# Reading a Nanobody Interface with a BrnT Family Toxin

The target is a BrnT family toxin from Pseudomonadota: MDITYDSVKHDRNIRERGLSFARVAEVDFNTALIFPDTRKEYGETRYIALCYLDGRLHVLCFTETGMGIRVISFRKANAREVKRHGKPQTID

The starting binder is a nanobody: QLQLVESGGGLVQAGGSMRLSCAASRNVDFPLMGWHRQAPGKQRELVAKILGDYERYADSVKGRFTISRDNTKNTVYLQMNSLKVEDTAVYYCAASSFREGKSYWGQGTQVTVSS

The site combines a hydrophobic patch (target F29, I34, F62 and I69), a loop carrying M67, and the acidic residues D2, E26 and E64. Numbering is sequential along each chain and follows no antibody scheme.

Every structure and binding verdict here comes from computation, not measurement. Each trial makes one mutation in the incumbent, the best design so far.

## Trial 1

What happens when the binder changes Y to W at position 54, in CDR2? The mutation is expected to enhance affinity, and this variant becomes the incumbent.

Tyrosine lies against target I34 and Y47 and hydrogen-bonds to Y47. Tryptophan gives up that bond, keeps both neighbours and reaches F62 and E64. This spot may value a hydrophobic ring more than a hydroxyl.

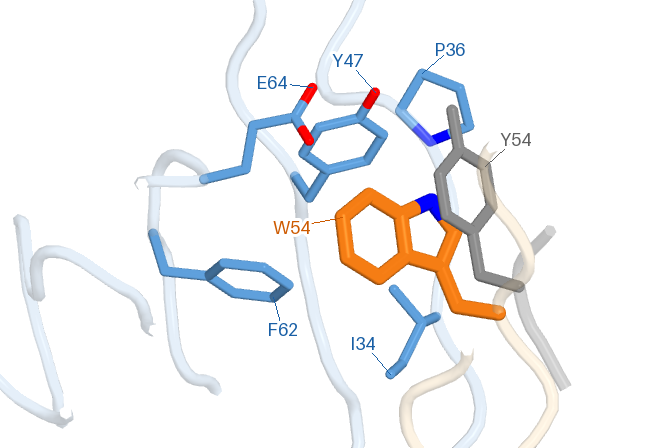
Y to W at position 54, with the old side chain gray, the new one orange, and target residues including I34, Y47 and F62 blue. Each close-up shows one of several predicted models, with close polar atoms joined by dashes; the text counts only contacts that most of the models share.

## Trial 2

How does R to H at position 56, also in CDR2, fare? It scores far below the incumbent, so R56 stays.

Arginine forms a salt bridge with target E64, whereas the variant has no reliable modelled pose. Histidine, shorter and mostly neutral, probably cannot replace that charge pair.

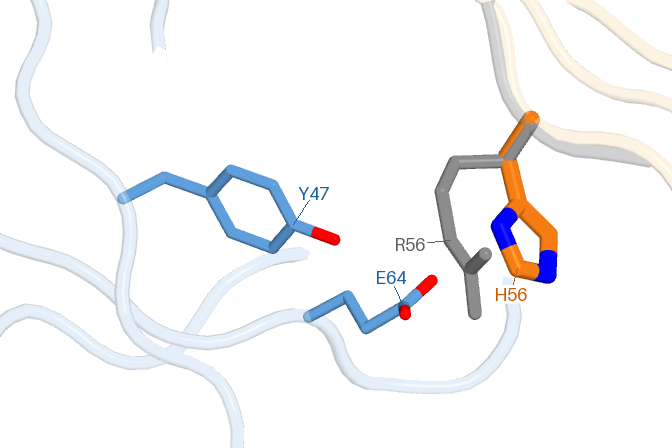
R to H at position 56, overlaid on the earlier pose beside target Y47 and E64.

## Trial 3

What follows from G to V at position 52, in CDR2? The variant is expected to be a much weaker binder and is dropped.

Glycine only grazes target F29, yet with valine the complex cannot be modelled confidently. A branched side chain may crowd the site or distort the loop.

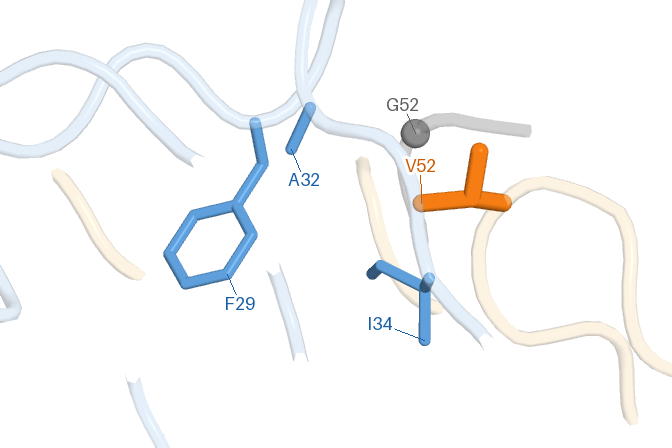
G to V at position 52, near target F29, A32 and I34.

## Trial 4

In CDR3, what does R to W at position 99 do? It is expected to hurt badly, and the incumbent stands.

Arginine rests against target E26, while the tryptophan variant finds no convincing placement. A flexible, positive side chain plausibly suits this acidic neighbour better than a bulky ring.

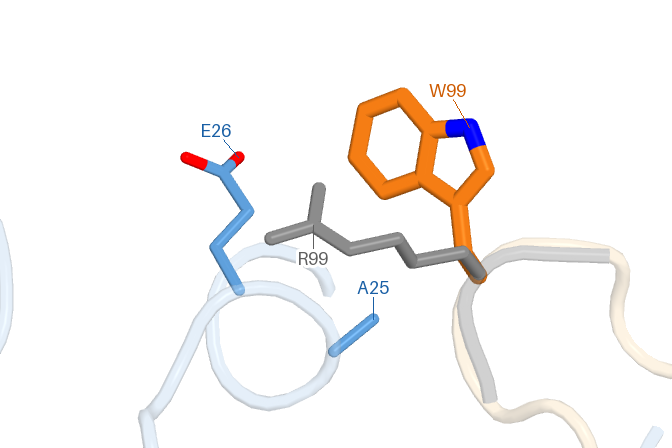
R to W at position 99, beside target A25 and E26.

## Trial 5

What about L to E at position 51, in CDR2? This is predicted to destabilize the complex severely, so L51 remains.

Leucine nestles among target F29, I34 and F62. The variant's pose is uncertain, but burying a charge in that hydrophobic patch would likely be costly.

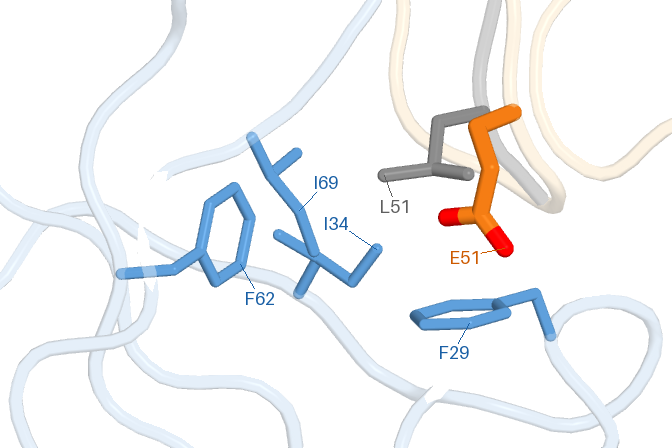
L to E at position 51, superimposed on the earlier pose with target F29, I34 and F62.

## Trial 6

Does F to W at position 98, in CDR3, make a difference? It scores about level with the incumbent, which keeps F98.

Both rings contact target I3, A25, F29 and I69, though tryptophan loses D2. Elsewhere, binder K49 gains a hydrogen bond to the target's G68 backbone and binder W54 reaches I69, while binder P31 leaves F29 and binder L51 leaves I34 and F62. These gains and losses may cancel.

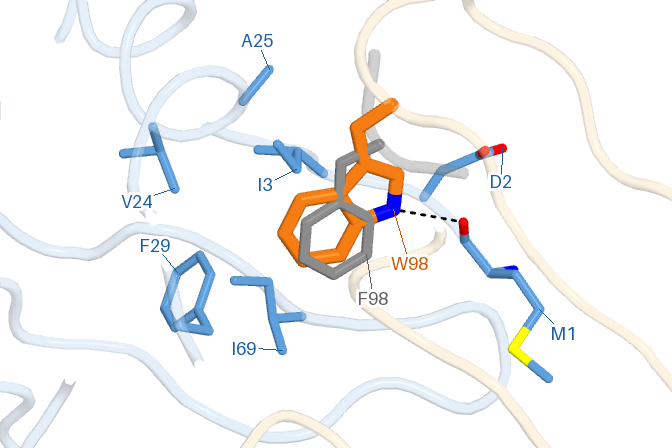
F to W at position 98, among target D2, I3, A25, F29 and I69.

## Trial 7

How does the complex respond to S to E at position 103, in CDR3? The mutation is predicted to stabilize it and is carried forward.

Serine hydrogen-bonds to target D2, whereas glutamate puts a like charge nearby. Binder S96 also loses its contact with D2, and binder R99 its contact with E26. These changes look unfavourable and do not explain the gain.

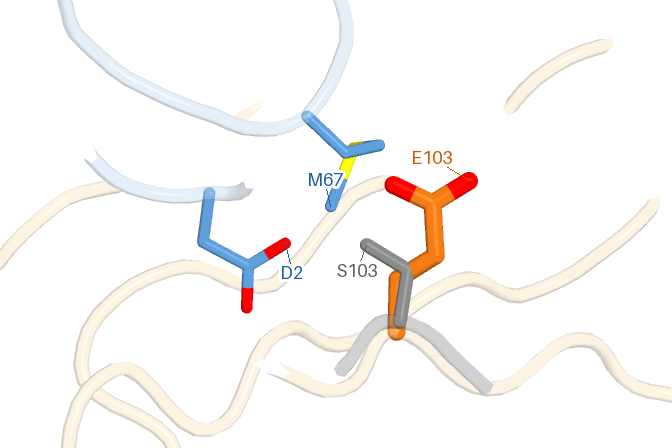
S to E at position 103, with target D2 and M67.

## Trial 8

What comes of G to L at position 34, in CDR1? It is expected to reduce affinity sharply, so G34 is retained.

Glycine scarcely meets target M67, while leucine presses against it. Binder W105 replaces H36 as a neighbour of M67. Binder K49 and S96 lose their hydrogen bonds to the target backbone at G66 and M67, with S96 bonding to D2 instead. The added packing may not repay that disruption.

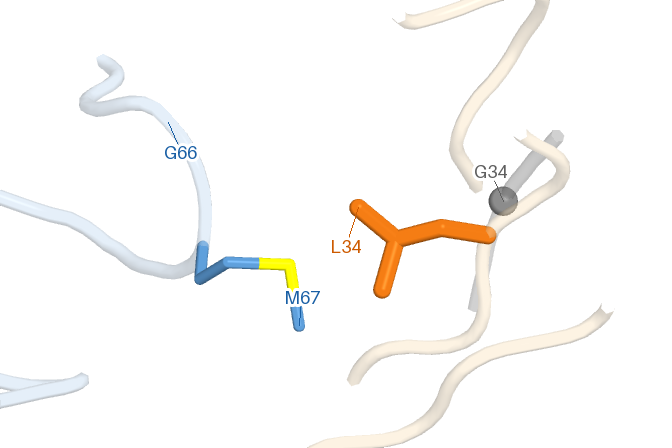
G to L at position 34, beside target G66 and M67.

## Trial 9

Where does F to L at position 98 land? It scores far below the incumbent and is discarded.

This CDR3 phenylalanine spans target D2, I3, A25, F29 and I69, and leucine yields no dependable pose. Since tryptophan is tolerated, the pocket seems to need a large aromatic ring.

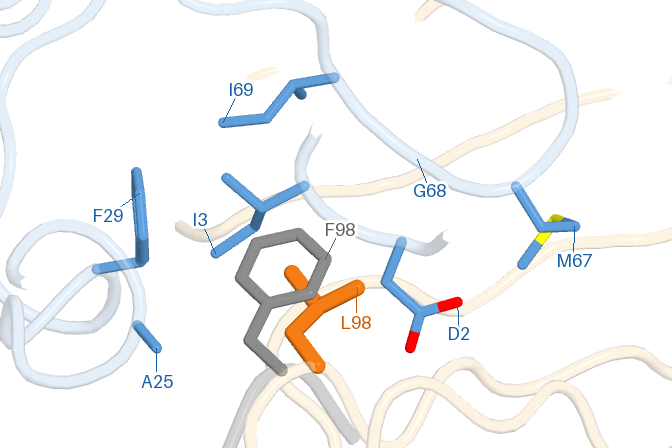
F to L at position 98, laid over the earlier pose among target I3, A25, F29 and I69.

## Trial 10

What is the effect of M to F at position 33, in CDR1? A much weaker binder is expected, and M33 stays.

Methionine only brushes target M67, so its contacts say little about why the variant cannot be placed confidently. A rigid ring might disturb the nanobody's own packing.

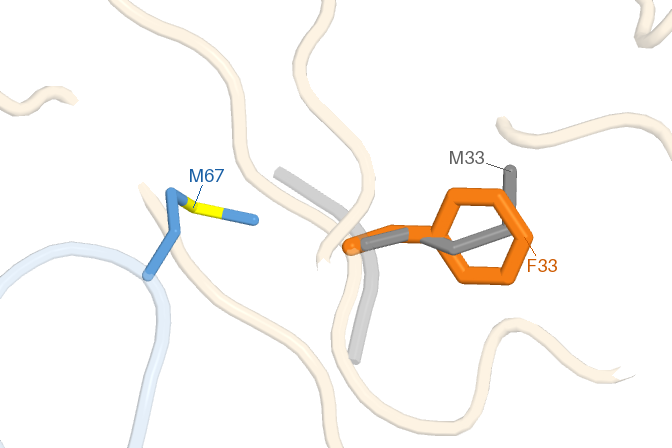
M to F at position 33, overlaid on the earlier pose near target M67.

## Trial 11

Back in CDR2, how does W to F at position 54 compare? It is expected to help, and F54 joins the incumbent.

Phenylalanine keeps target I34 and Y47 but gives up F62. Binder R56 also loses a hydrogen bond to Y47 and its packing against E64. Lost contacts do not account for the gain, though a compact, wholly nonpolar ring may fit more comfortably.

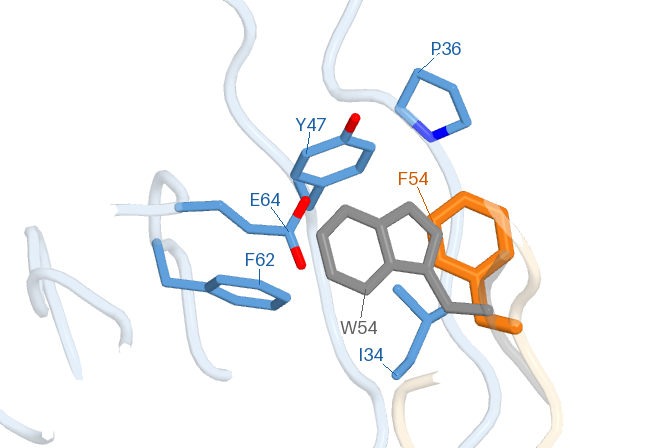
W to F at position 54, with target I34, Y47, F62 and E64.

## Trial 12

And F to Y at position 54, which restores the starting residue? This is expected to reduce affinity greatly, so F54 holds.

Both rings lie against target I34 and Y47, and binder R56 regains its packing against E64. The only chemical difference is a hydroxyl, which may be costly to strip of water here. That would fit tyrosine scoring below both other rings.

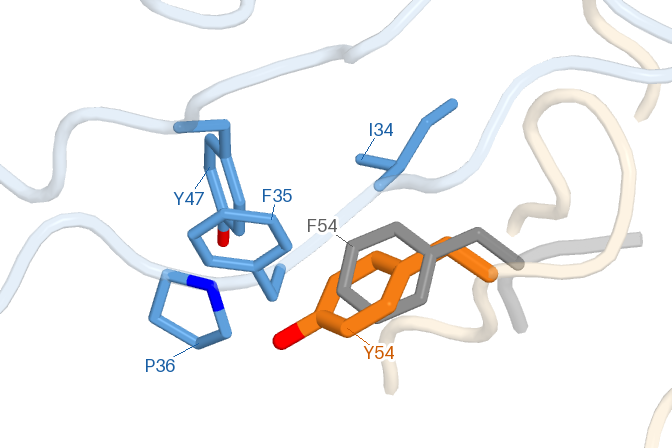
F to Y at position 54, near target I34, P36 and Y47.

## Trial 13

What does G to R at position 34 bring to CDR1? It is predicted to destabilize the complex greatly and is set aside.

Glycine sits at the fringe of target M67, and arginine leaves the binding pose unresolved. A long, charged side chain probably fits poorly beside that nonpolar residue.

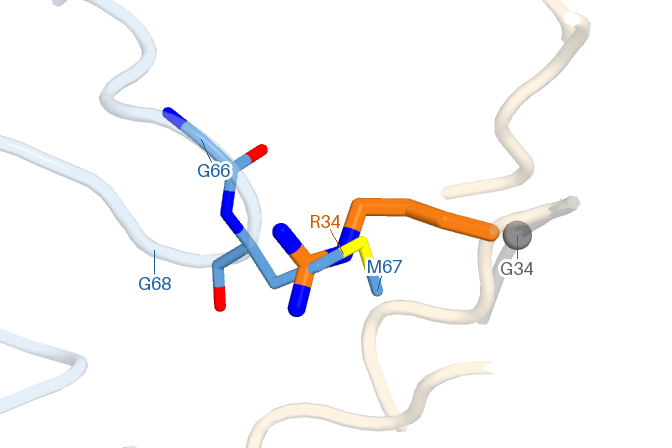
G to R at position 34, superimposed on the earlier pose by target G66, M67 and G68.

## Trial 14

How does P to M at position 31, also in CDR1, turn out? The variant scores far below the incumbent, leaving P31 in place.

Proline leans on target F29, while methionine gives no trustworthy model of the complex. Proline's ring may both supply a contact and hold the loop in shape.

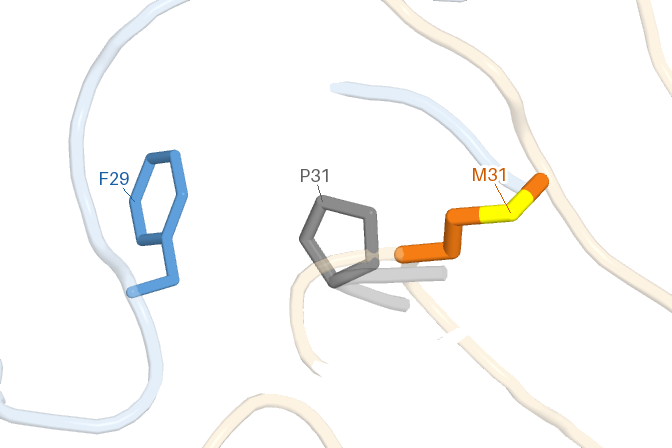
P to M at position 31, laid over the earlier pose beside target F29.

## Trial 15

What happens with D to T at position 53, in CDR2? The variant is expected to be a stronger binder and becomes the incumbent.

Aspartate skims target A32, and threonine lies just within reach of F29 and N30. Such faint contacts explain little, although removing a charge beside the hydrophobic patch could contribute.

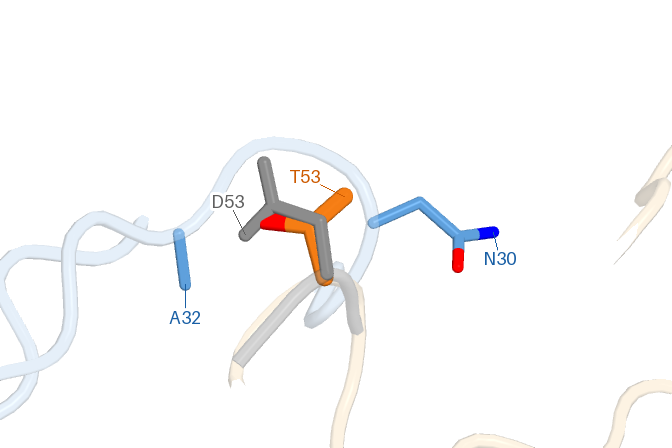
D to T at position 53, near target N30 and A32.

## Trial 16

With binder T53 and F54 now present, what does G to L at position 34 do? It scores about the same as the incumbent, so G34 stays.

Leucine again packs against target M67, at the cost of binder H36's contact with M67 and binder K49's bond to the G66 backbone. Unlike in trial 8, binder S96 keeps its bond to the M67 backbone, which may explain the milder result. A mutation's effect can depend on the surrounding sequence.

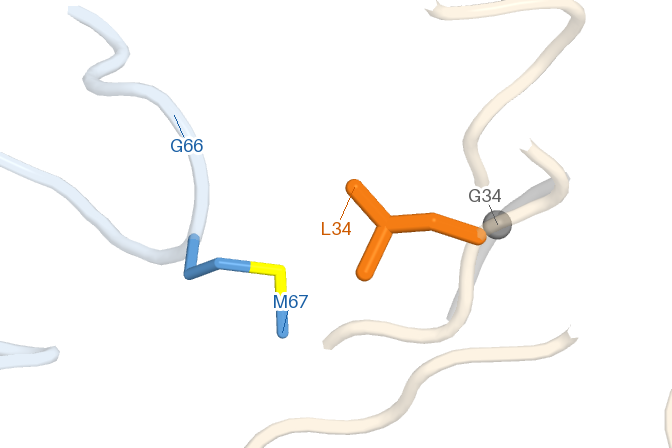
G to L at position 34, with target G66 and M67.

## The resulting design

The best design overall is: QLQLVESGGGLVQAGGSMRLSCAASRNVDFPLMGWHRQAPGKQRELVAKILGTFERYADSVKGRFTISRDNTKNTVYLQMNSLKVEDTAVYYCAASSFREGKEYWGQGTQVTVSS

It carries D to T at position 53, Y to F at position 54 and S to E at position 103. Its interface is modelled confidently, and it is expected to be a far stronger binder than the start.

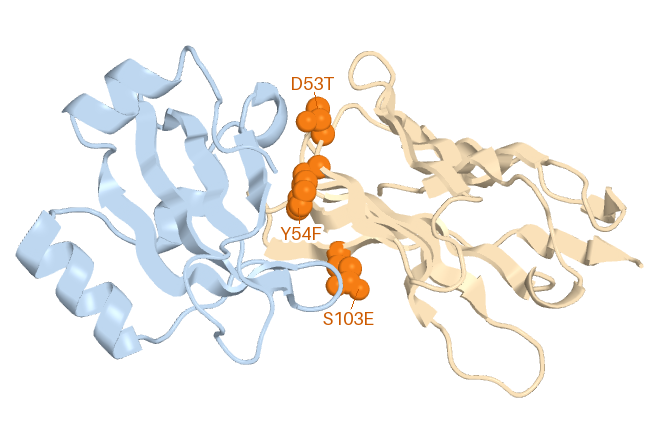
The whole complex, with the target pale blue, the binder pale orange, and side chains that differ from the start as orange spheres.

## What this target wants

The predictions favor nonpolar side chains over the target's hydrophobic patch: binder P31, L51, a large aromatic at position 98, and phenylalanine at 54, ahead of tryptophan and tyrosine. They also favor arginine at 56, which joins binder K49 in pairing with target E64, and arginine at 99. Binder T53 and E103 are preferred for reasons the contacts leave unclear.

Around the target's M67 loop, the best model has binder L32, H36 and A94 providing packing, with K49 and S96 bonding to the target backbone. Glycine is the safest choice tested at binder position 34, where leucine is at best neutral.

The predictions argue against a negative charge at binder position 51, a hydroxyl on the ring at 54, loss of the ring at 98, and added bulk at 33 or 52.